How do you cover exposed aromatic and aliphatic side chains when charged groups lie all around them? That is the problem at this site on a bacterial MaoC-like domain-containing protein, where loops present leucine, phenylalanine and tyrosine beside arginine-bearing strands.

The target sequence: MQKGITFEGFHRGDRFTTGRRTVTETDVMQFVCLVGLFEPLFIDAEYIRNESLFGERIAPGSLTFGMAEGLTVQTGIIHGTAMAFVGLERMRLYAPVKVGDTIQVEIEVLDAKEVKSRGGGIVVFRQVVRNQQKDAVMEYDVSRMIRGARQEEKEGRSQ

The starting minibinder, 63 residues long: GEKMTGKQFDARMSRKNRRLTAARKALAKDPDDKKAQAEEEATVAEMLALRKEFFAQHGVDLN

Predicted starting complex, target first:
């Protein structure tokens, strides 16, 4: 994968769009098992059908967030240039993501602030997760430390 | 009483999403469009309020 955009290459208003990914029941159950979300809402089909708000299996919001970050990584825009996940703000859930939905992320650069001591800076990305109807189902602002173009690479970090 | 169903919630949220999309398209053309800015803000607030109302009707208090 080609090296991503360095800090100097990100400008307020830049837009990127990810590929699409269909959320499967396997994805949900693997995530539930991985992180221990053993609640009736995620593991009890009778509860889901008879007592849950939507009557069908939905993705945990945390899974949707994780998949959105994965889709972002797959664009390559931060490949080998992201140094740290700095923060997450204004996470809003609008609608459920259901098994069988296909999601895609629209990305906008909201801000880029130089951190002089590191030769790069903090870039704030607005991430809008859309479903197959193009409805926004989730959005959040993520801040990442992005290396500058002249930063020395360390062994193993760029791979 | 009369509680909003998940299906009714989905339909109402989808309608609000179309309004949000329209407002955001206008802002992409003119970021300083004050009418579109106000419409985007109002629509997001309505979407959050609709979700809060739906959960509250089903015994879940969203902050």
């Amino acid at each position: 994968m080609q090296k991503g955009i360095t800090f100097e290459g990100f400008h307020r208003g830049d837009r990127f769009t990810t590929g699409r990914r269909t959320v499967t029941e396997t994805d949900v159950m693997q995530f539930v098992c991985l992180v221990g979300l053993f609640e009736p809402l995620f593991i009890d089909a009778e509860y889901i059908r008879n007592e849950s708000l939507f009557g069908e299996r939905i993705a945990p919001g945390s899974l949707t967030f994780g998949m959105a970050e994965g889709l972002t990584v797959q664009t390559g825009i931060i490949h080998g240039t992201a140094m740290a996940f700095v923060g997450l703000e204004r996470m809003r859930l609008y609608a459920p993501v259901k098994v069988g939905d296909t999601i895609q992320v629209e990305i906008e650069v909201l801000d880029a602030k130089e951190v002089k001591s590191r030769g790069g800076g903090i870039v704030v990305f607005r991430q809008v997760v859309r479903n197959q109807q193009k409805d926004a189902v989730m959005e959040y602002d993520v801040s990442r430390m992005i290396r500058g173009a002249r930063q020395e690479e360390k062994e193993g970090r760029s791979q | 009483g009369e509680k909003m169903t998940g299906k009714q919630f989905d339909a109402r949220m989808s309608r609000k999403n179309r309004r949000l999309t329209a407002a955001r398209k206008a802002l992409a053309k003119d970021p300083d469009d004050k009418k579109a800015q106000a419409e985007e803000e109002a629509t997001v607030a309505e979407m959050l309020a609709l979700r809060k109302e739906f959960f509250a009707q089903h015994g879940v208090d969203l902050n």

The structures and binding effects here may be plausible, but all are computed and none is measured. At the start, binder helix 1 reaches from target Phe54 and Lys98 past target Ala136 to target Glu139, while helix 2 covers target Leu53, Arg92 and Tyr94. I always label target residues as such; all others belong to the binder.

Round 1: computationally, the binder carrying p.Asp10Leu and p.Met47Ile binds far less favorably than the starting design. Asp10 originally pairs with target Lys98, and Met47 rests on target Tyr94. Leucine cannot form that salt bridge and isoleucine has less reach than methionine, but the variant has no reliable pose to show which matters.

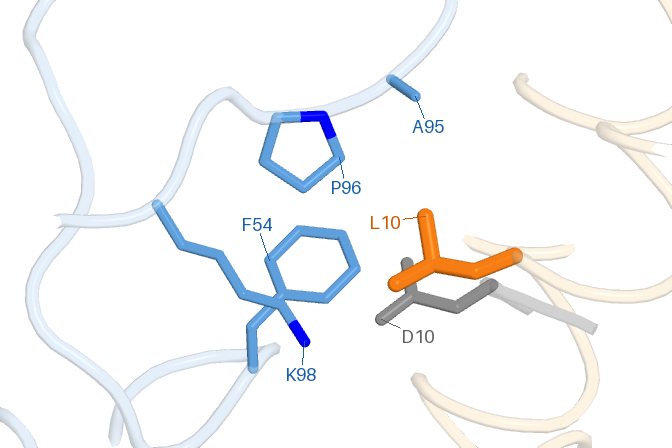
The p.Asp10Leu edit, with the old side chain gray, the new one orange, and target Phe54, Ala95, Pro96 and Lys98 blue. These views use one predicted model apiece and draw its polar contacts as dashes; some don't hold up in repeat predictions, and the text doesn't count them.

Round 2: the p.Phe54Met, p.Phe55Met variant brings no real predicted gain or loss, so the start remains the running best. Met54 keeps target Phe54 but leaves target Leu53, which Met55 still covers. Flexible hydrophobic chains can apparently stand in for these rings.

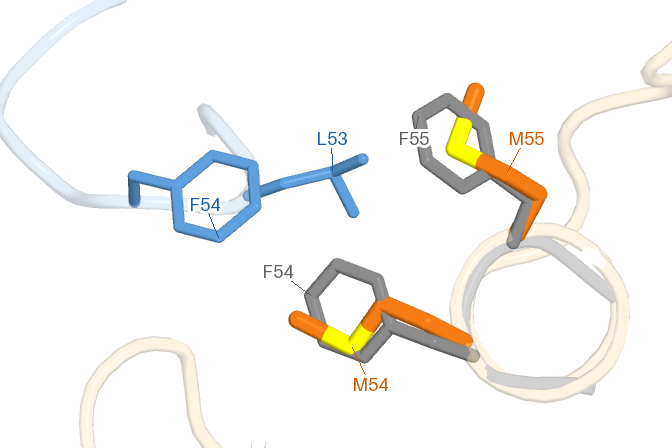
Edits p.Phe54Met and p.Phe55Met beside target Leu53 and Phe54.

Round 3: introducing p.Met13Lys and p.Arg24Met sharply decreases predicted affinity, and the binder's placement becomes uncertain. The first puts a charge where Met13 lies against target Tyr94. The second removes likely repulsion from target Arg126 and Arg130, but also a salt bridge to target Glu139. Either could be costly.

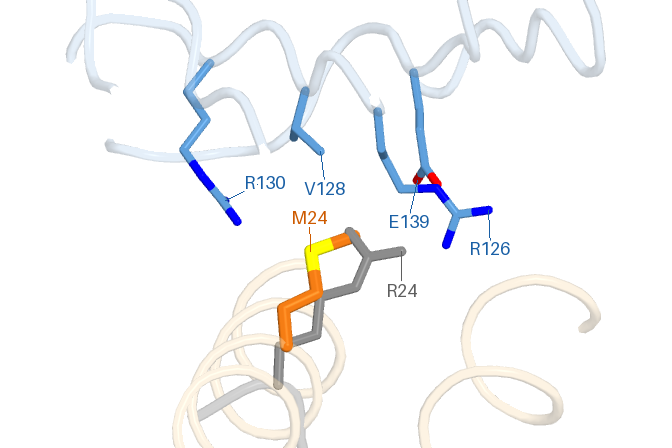
The p.Arg24Met edit among target Arg126, Val128, Arg130 and Glu139.

Round 4: the binder carrying p.Leu48Asp and p.Phe54Ile is computed to bind less well than the running best. Leu48 packs against target Arg92 and Tyr94, whereas Asp48 makes no lasting contact, and Ile54 retains only target Leu53. Asp10 gains target Phe54, but Arg51 slips off target Tyr94 and Phe55 off target Leu53. A short carboxylate, expensive to desolvate, plausibly fits this patch poorly.

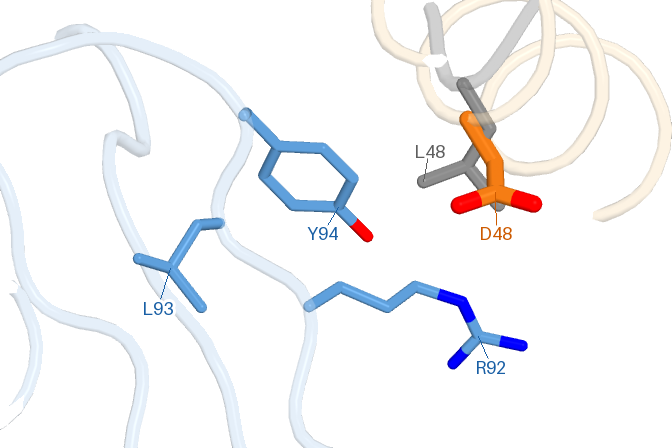
The p.Leu48Asp edit with target Arg92, Leu93 and Tyr94.

Round 5: the p.Phe9Tyr, p.Leu48Pro, p.Phe54Tyr variant is one to drop, with far weaker predicted binding and no trustworthy pose. Both original phenylalanines touch target Phe54, where added hydroxyls might lack partners. Proline also removes the leucine's packing surface and may distort helix 2.

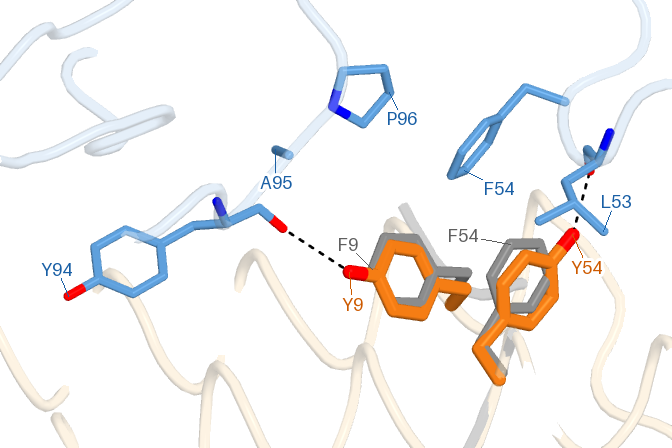
Edits p.Phe9Tyr and p.Phe54Tyr near target Leu53, Phe54 and Tyr94.

Round 6: introducing p.Thr21Asp, p.Val44Phe and p.His58Leu greatly lowers expected affinity. Beforehand, Thr21 grazes target Arg130 and Lys134, Val44 sits against target Arg92 and Tyr94, and His58 meets target Leu53. A ring may crowd the valine's space, though no dependable complex emerges to confirm it.

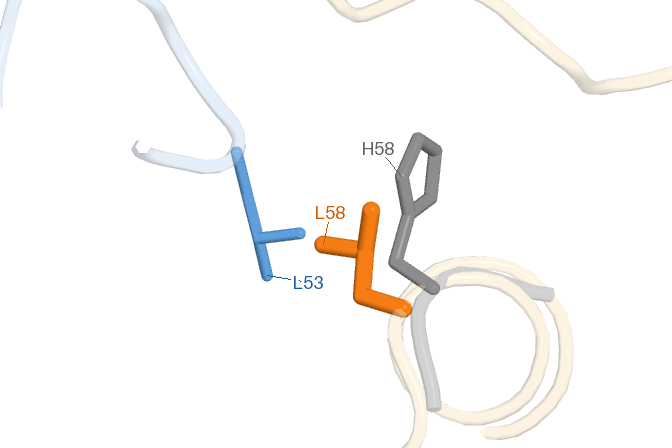
The p.His58Leu edit by target Leu53, with the variant overlaid on the earlier design's pose.

Round 7: computationally, the binder carrying p.Phe54Ile and p.Phe55Tyr binds more favorably, and it becomes the running best. Both new residues stay on target Leu53; position 54 gives up target Phe54, while Phe9 picks up target Ala95. These contacts do not clearly explain the gain. Since Ile54 is acceptable here, Asp48 looks the likelier problem in round 4.

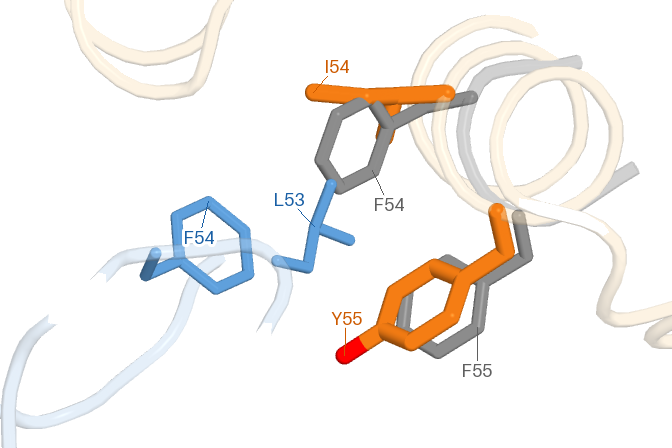
Edits p.Phe54Ile and p.Phe55Tyr beside target Leu53 and Phe54.

Round 8: the p.Glu40Asp, p.Val44Tyr, p.Arg51Gln variant is out, predicted to bind far worse and lacking a credible pose. It shortens the acid paired with target Arg126, enlarges Val44, and replaces an arginine lying along target Leu93 and Tyr94. Bulk at 44 is again a suspect, but is not isolated.

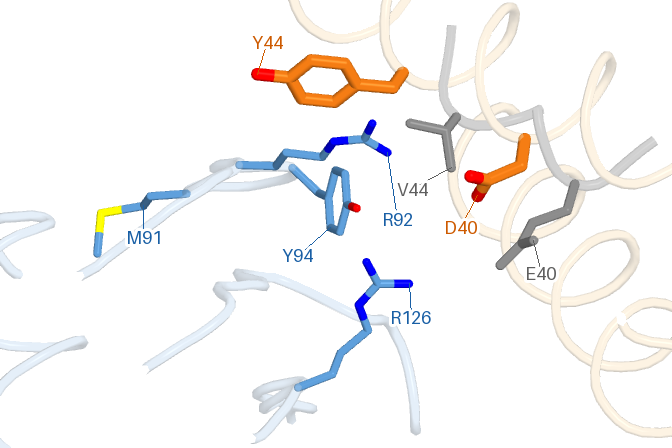
Edits p.Val44Tyr and p.Glu40Asp with target Met91, Arg92, Tyr94 and Arg126.

Round 9: introducing p.Phe9Leu and p.Met47Arg cuts predicted affinity severely, leaving the new contacts unresolved. Leucine offers less surface than the ring touching target Phe54 and Ala95, and arginine brings a charge to the methionine's seat on target Tyr94. Both could weaken nonpolar packing.

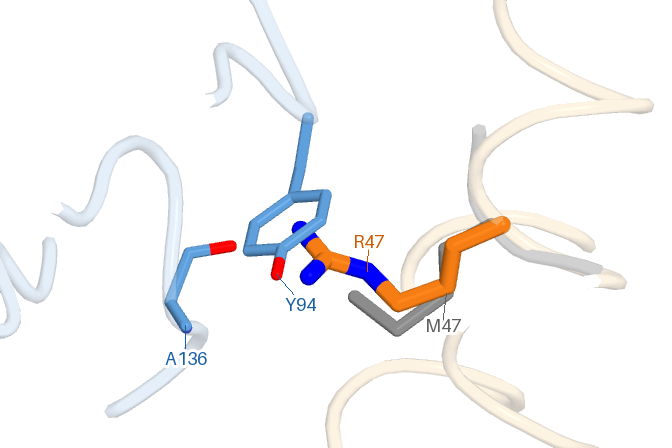
The p.Met47Arg edit near target Tyr94 and Ala136, superimposed on the earlier design's pose.

Round 10: the binder carrying p.Asp10Glu, p.Met13Gln and p.Leu20Phe is modelled to bind better than the running best, and all three edits carry forward. Glu10 preserves the salt bridge to target Lys98. Gln13 trades packing on target Tyr94 for a hydrogen bond to its backbone, and Phe20 reaches target Ala136 where leucine had no stable contact. Thr21 now hydrogen-bonds to target Arg130, while Arg24 leaves that residue's charge and leans on target Arg126. Together these gains seem to outweigh Phe9 losing target Ala95 and Val44 losing target Tyr94.

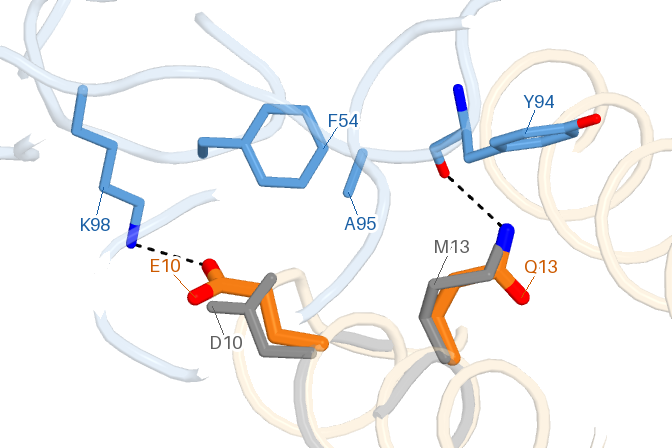
Edits p.Asp10Glu and p.Met13Gln with target Phe54, Tyr94, Ala95 and Lys98.

Round 11: the p.Ala28Glu, p.Ile54Phe variant is roughly a tie in predicted binding and is not kept. Glu28 forms a salt bridge with target Arg15, which alanine only brushes; Phe54 regains target Phe54, and Glu10 meets target Pro96. The added contacts bring no evident benefit, perhaps because an exposed ion pair barely repays its desolvation.

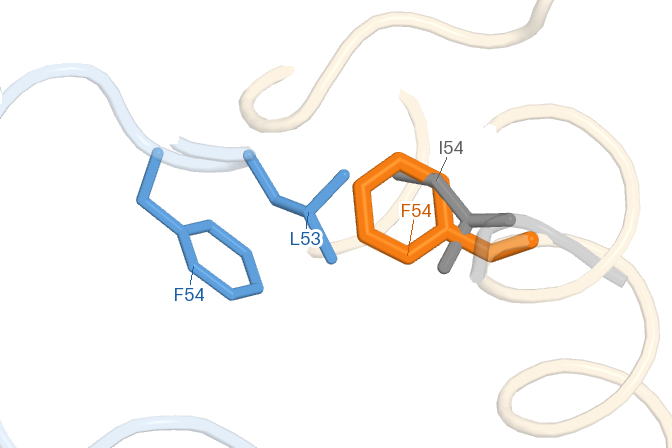
The p.Ile54Phe edit beside target Leu53 and Phe54.

Round 12: introducing p.Glu40Asp and p.Asn63Gln increases predicted affinity, giving a new running best. The shorter Asp40 loses the salt bridge to target Arg126, and Arg24 stops packing there too. Loop residue 63 has no persistent target contact before or after. The contacts leave this gain unexplained, though that bridge appears dispensable.

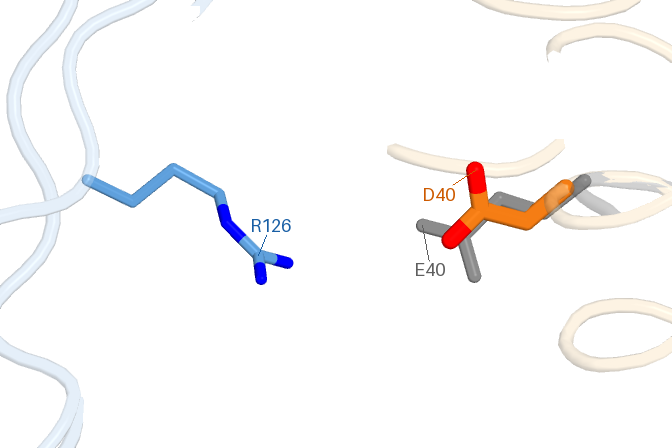
The p.Glu40Asp edit and target Arg126.

Round 13: computationally, the binder carrying p.Glu10Asp, p.Phe20Leu and p.Tyr55Phe binds much less favorably than the running best. Asp10 keeps the glutamate's contacts with target Phe54 and Lys98, and Phe55 stays on target Leu53. However, Leu20 scarcely reaches target Ala136, Thr21 loses its hold on target Arg130, and Arg24 again approaches that positive charge. The ring at 20 may help seat this stretch of helix.

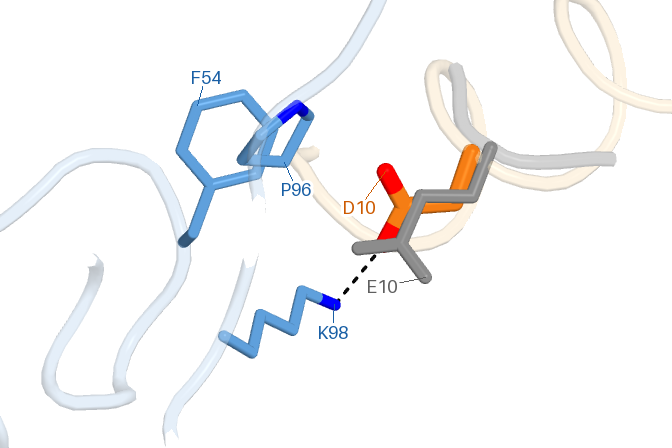
The p.Glu10Asp edit with target Phe54, Pro96 and Lys98.

Round 14: the p.Met47Phe, p.Tyr55Leu variant is a discard, with much poorer predicted binding. Phe47 still meets target Tyr94, but Leu48 loses it, possibly displaced by the rigid ring. Leu55 lets go of target Leu53. Elsewhere, Thr21 no longer packs against target Arg130, and Glu10 nears the like charge of target Glu56.

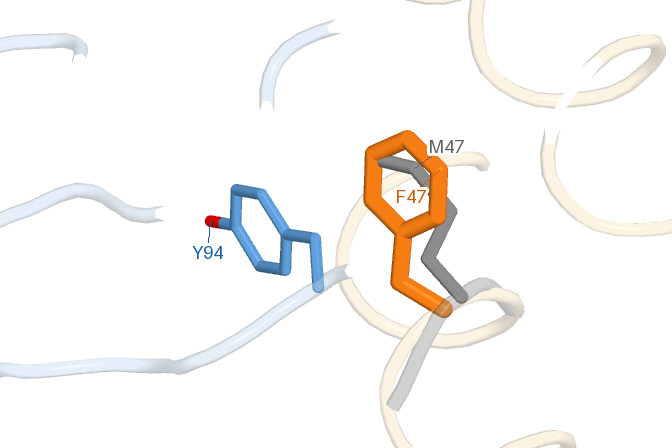
The p.Met47Phe edit and target Tyr94.

Round 15: introducing p.Gly6Tyr and p.Val44Trp drastically reduces expected affinity, with no convincing bound arrangement. In the running best, Gly6 skims target Leu53 and Phe54, and Val44 touches target Arg92 and, once more, target Tyr94. There may be too little room for a large ring at either position.

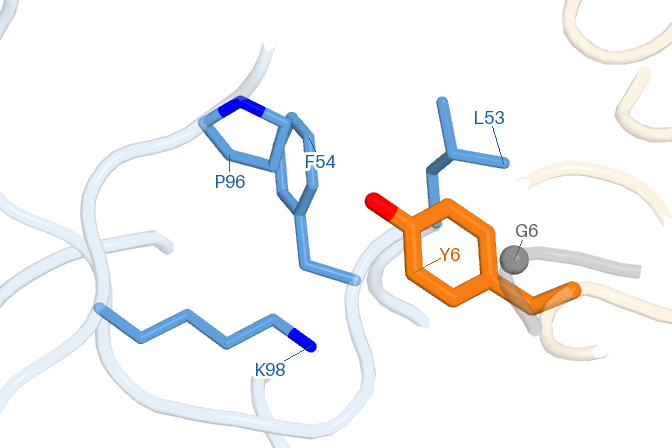
The p.Gly6Tyr edit near target Leu53, Phe54, Pro96 and Lys98.

Round 16: the binder carrying p.Arg24Ile, p.Val44Thr and p.Ile54Leu is computed to bind far worse than the running best. Ile24 forfeits the salt bridge to target Glu139, Thr44 keeps target Tyr94 but loses target Arg92, and Leu54 switches from target Leu53 to target Phe54. Glu10 and Thr21 also lose packing. New contacts, including Phe20 on target Val128 and an Asp32 salt bridge to target Arg12, apparently cannot compensate.

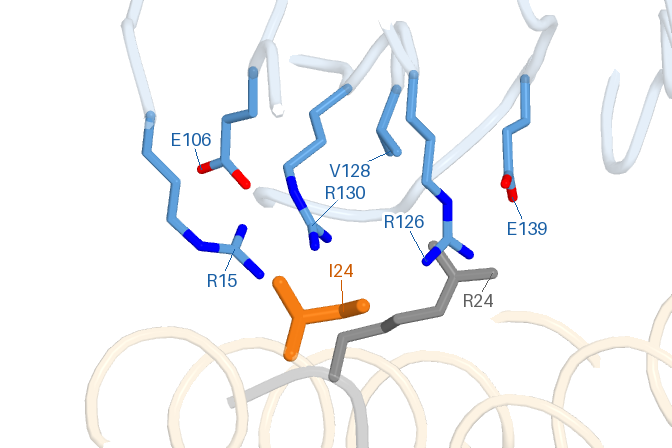
The p.Arg24Ile edit among target Arg15, Arg126, Arg130 and Glu139.

Round 17: the p.Glu10Met, p.Phe20Leu variant is dropped, as its predicted binding is weaker. Met10 exchanges target Phe54 and the bridge to target Lys98 for packing on target Ala95 and Pro96, and Phe9 also gains target Ala95. Leu20 loses target Ala136 while Thr21 releases target Arg130. This echo of round 13 suggests that Phe20 supports its neighbor's hydrogen bond.

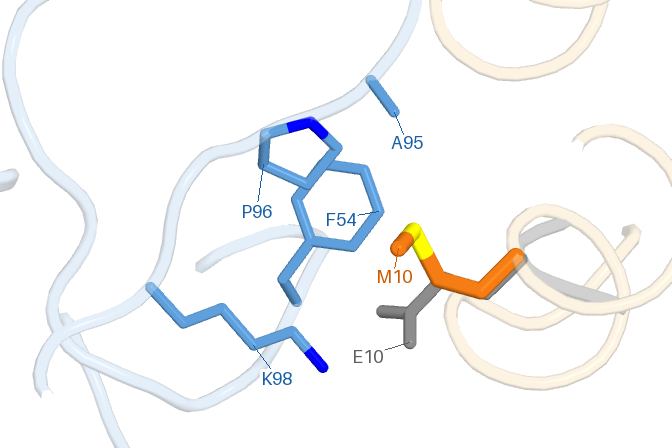
The p.Glu10Met edit with target Phe54, Ala95, Pro96 and Lys98.

Round 18: introducing p.Met47Leu and p.Tyr55Leu decreases predicted affinity. Leu47 maintains contact with target Tyr94, but Leu55 again fails to hold target Leu53, perhaps for lack of reach. Gln13 also loses its hydrogen bond to the target Tyr94 backbone and rests on target Ala95.

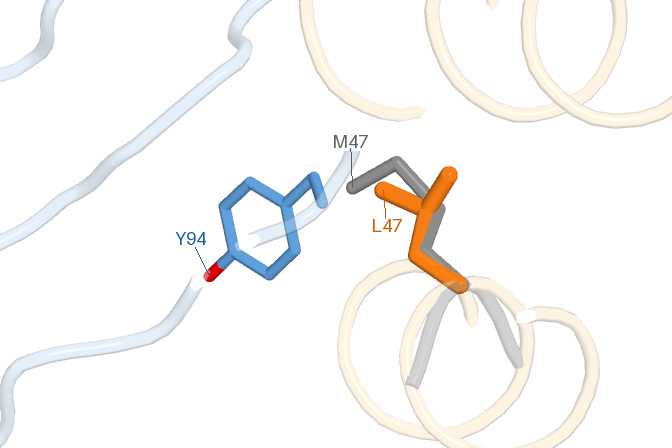
The p.Met47Leu edit and target Tyr94.

Round 19: computationally, the binder carrying p.Asn17Phe and p.Arg24Lys binds far less favorably and cannot be placed with confidence. Asn17 nestles against target Asp135 and Ala136 and hydrogen-bonds to the latter's backbone, which a phenyl ring cannot do. Lysine preserves the charge at 24 but may not match arginine's geometry with target Glu139.

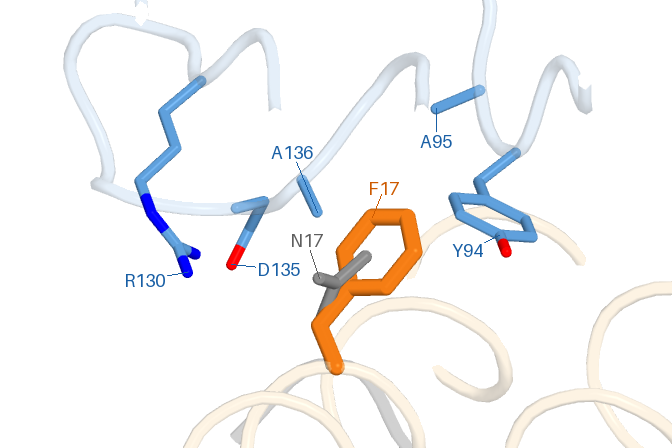
The p.Asn17Phe edit near target Tyr94, Arg130, Asp135 and Ala136.

The overall best is the round 12 design, carrying p.Asp10Glu, p.Met13Gln, p.Leu20Phe, p.Glu40Asp, p.Phe54Ile, p.Phe55Tyr and p.Asn63Gln. It is predicted to bind far better than the start, with a confidently modelled interface.

Its sequence: GEKMTGKQFEARQSRKNRRFTAARKALAKDPDDKKAQAEDEATVAEMLALRKEIYAQHGVDLQ

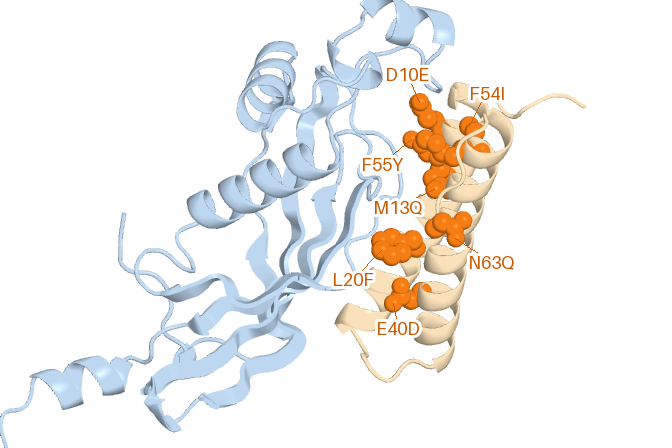
The whole final complex, with the target pale blue, the binder pale orange, and side chains that differ from the start as orange spheres.

So what does this target want? Because the edits come in groups, preferences at single positions are inferences. On helix 1, the predictions favor aromatic packing interleaved with specific polar contacts. Phe9 covers target Phe54, and Phe20 covers target Ala136. An acid at 10 pairs with target Lys98, and arginine at 24 with target Glu139. The amides Gln13 and Asn17 bond to target backbone, while the hydroxyl-bearing Ser14 and Thr21 engage target Asp135 and Arg130.

On helix 2, they favor modestly sized hydrophobic side chains around target Tyr94, namely Val44, Met47 and Leu48, backed by the long chain of Arg51. Ile54, Tyr55 and His58 gather around target Leu53, with some latitude at 54. Salt bridges from positions 28 and 40 appear unnecessary. The predictions argue against large rings at 17 or 44, charge at 47 or 48, proline within helix 2, leucine at 20 or 55, and giving up the charges at 10 and 24.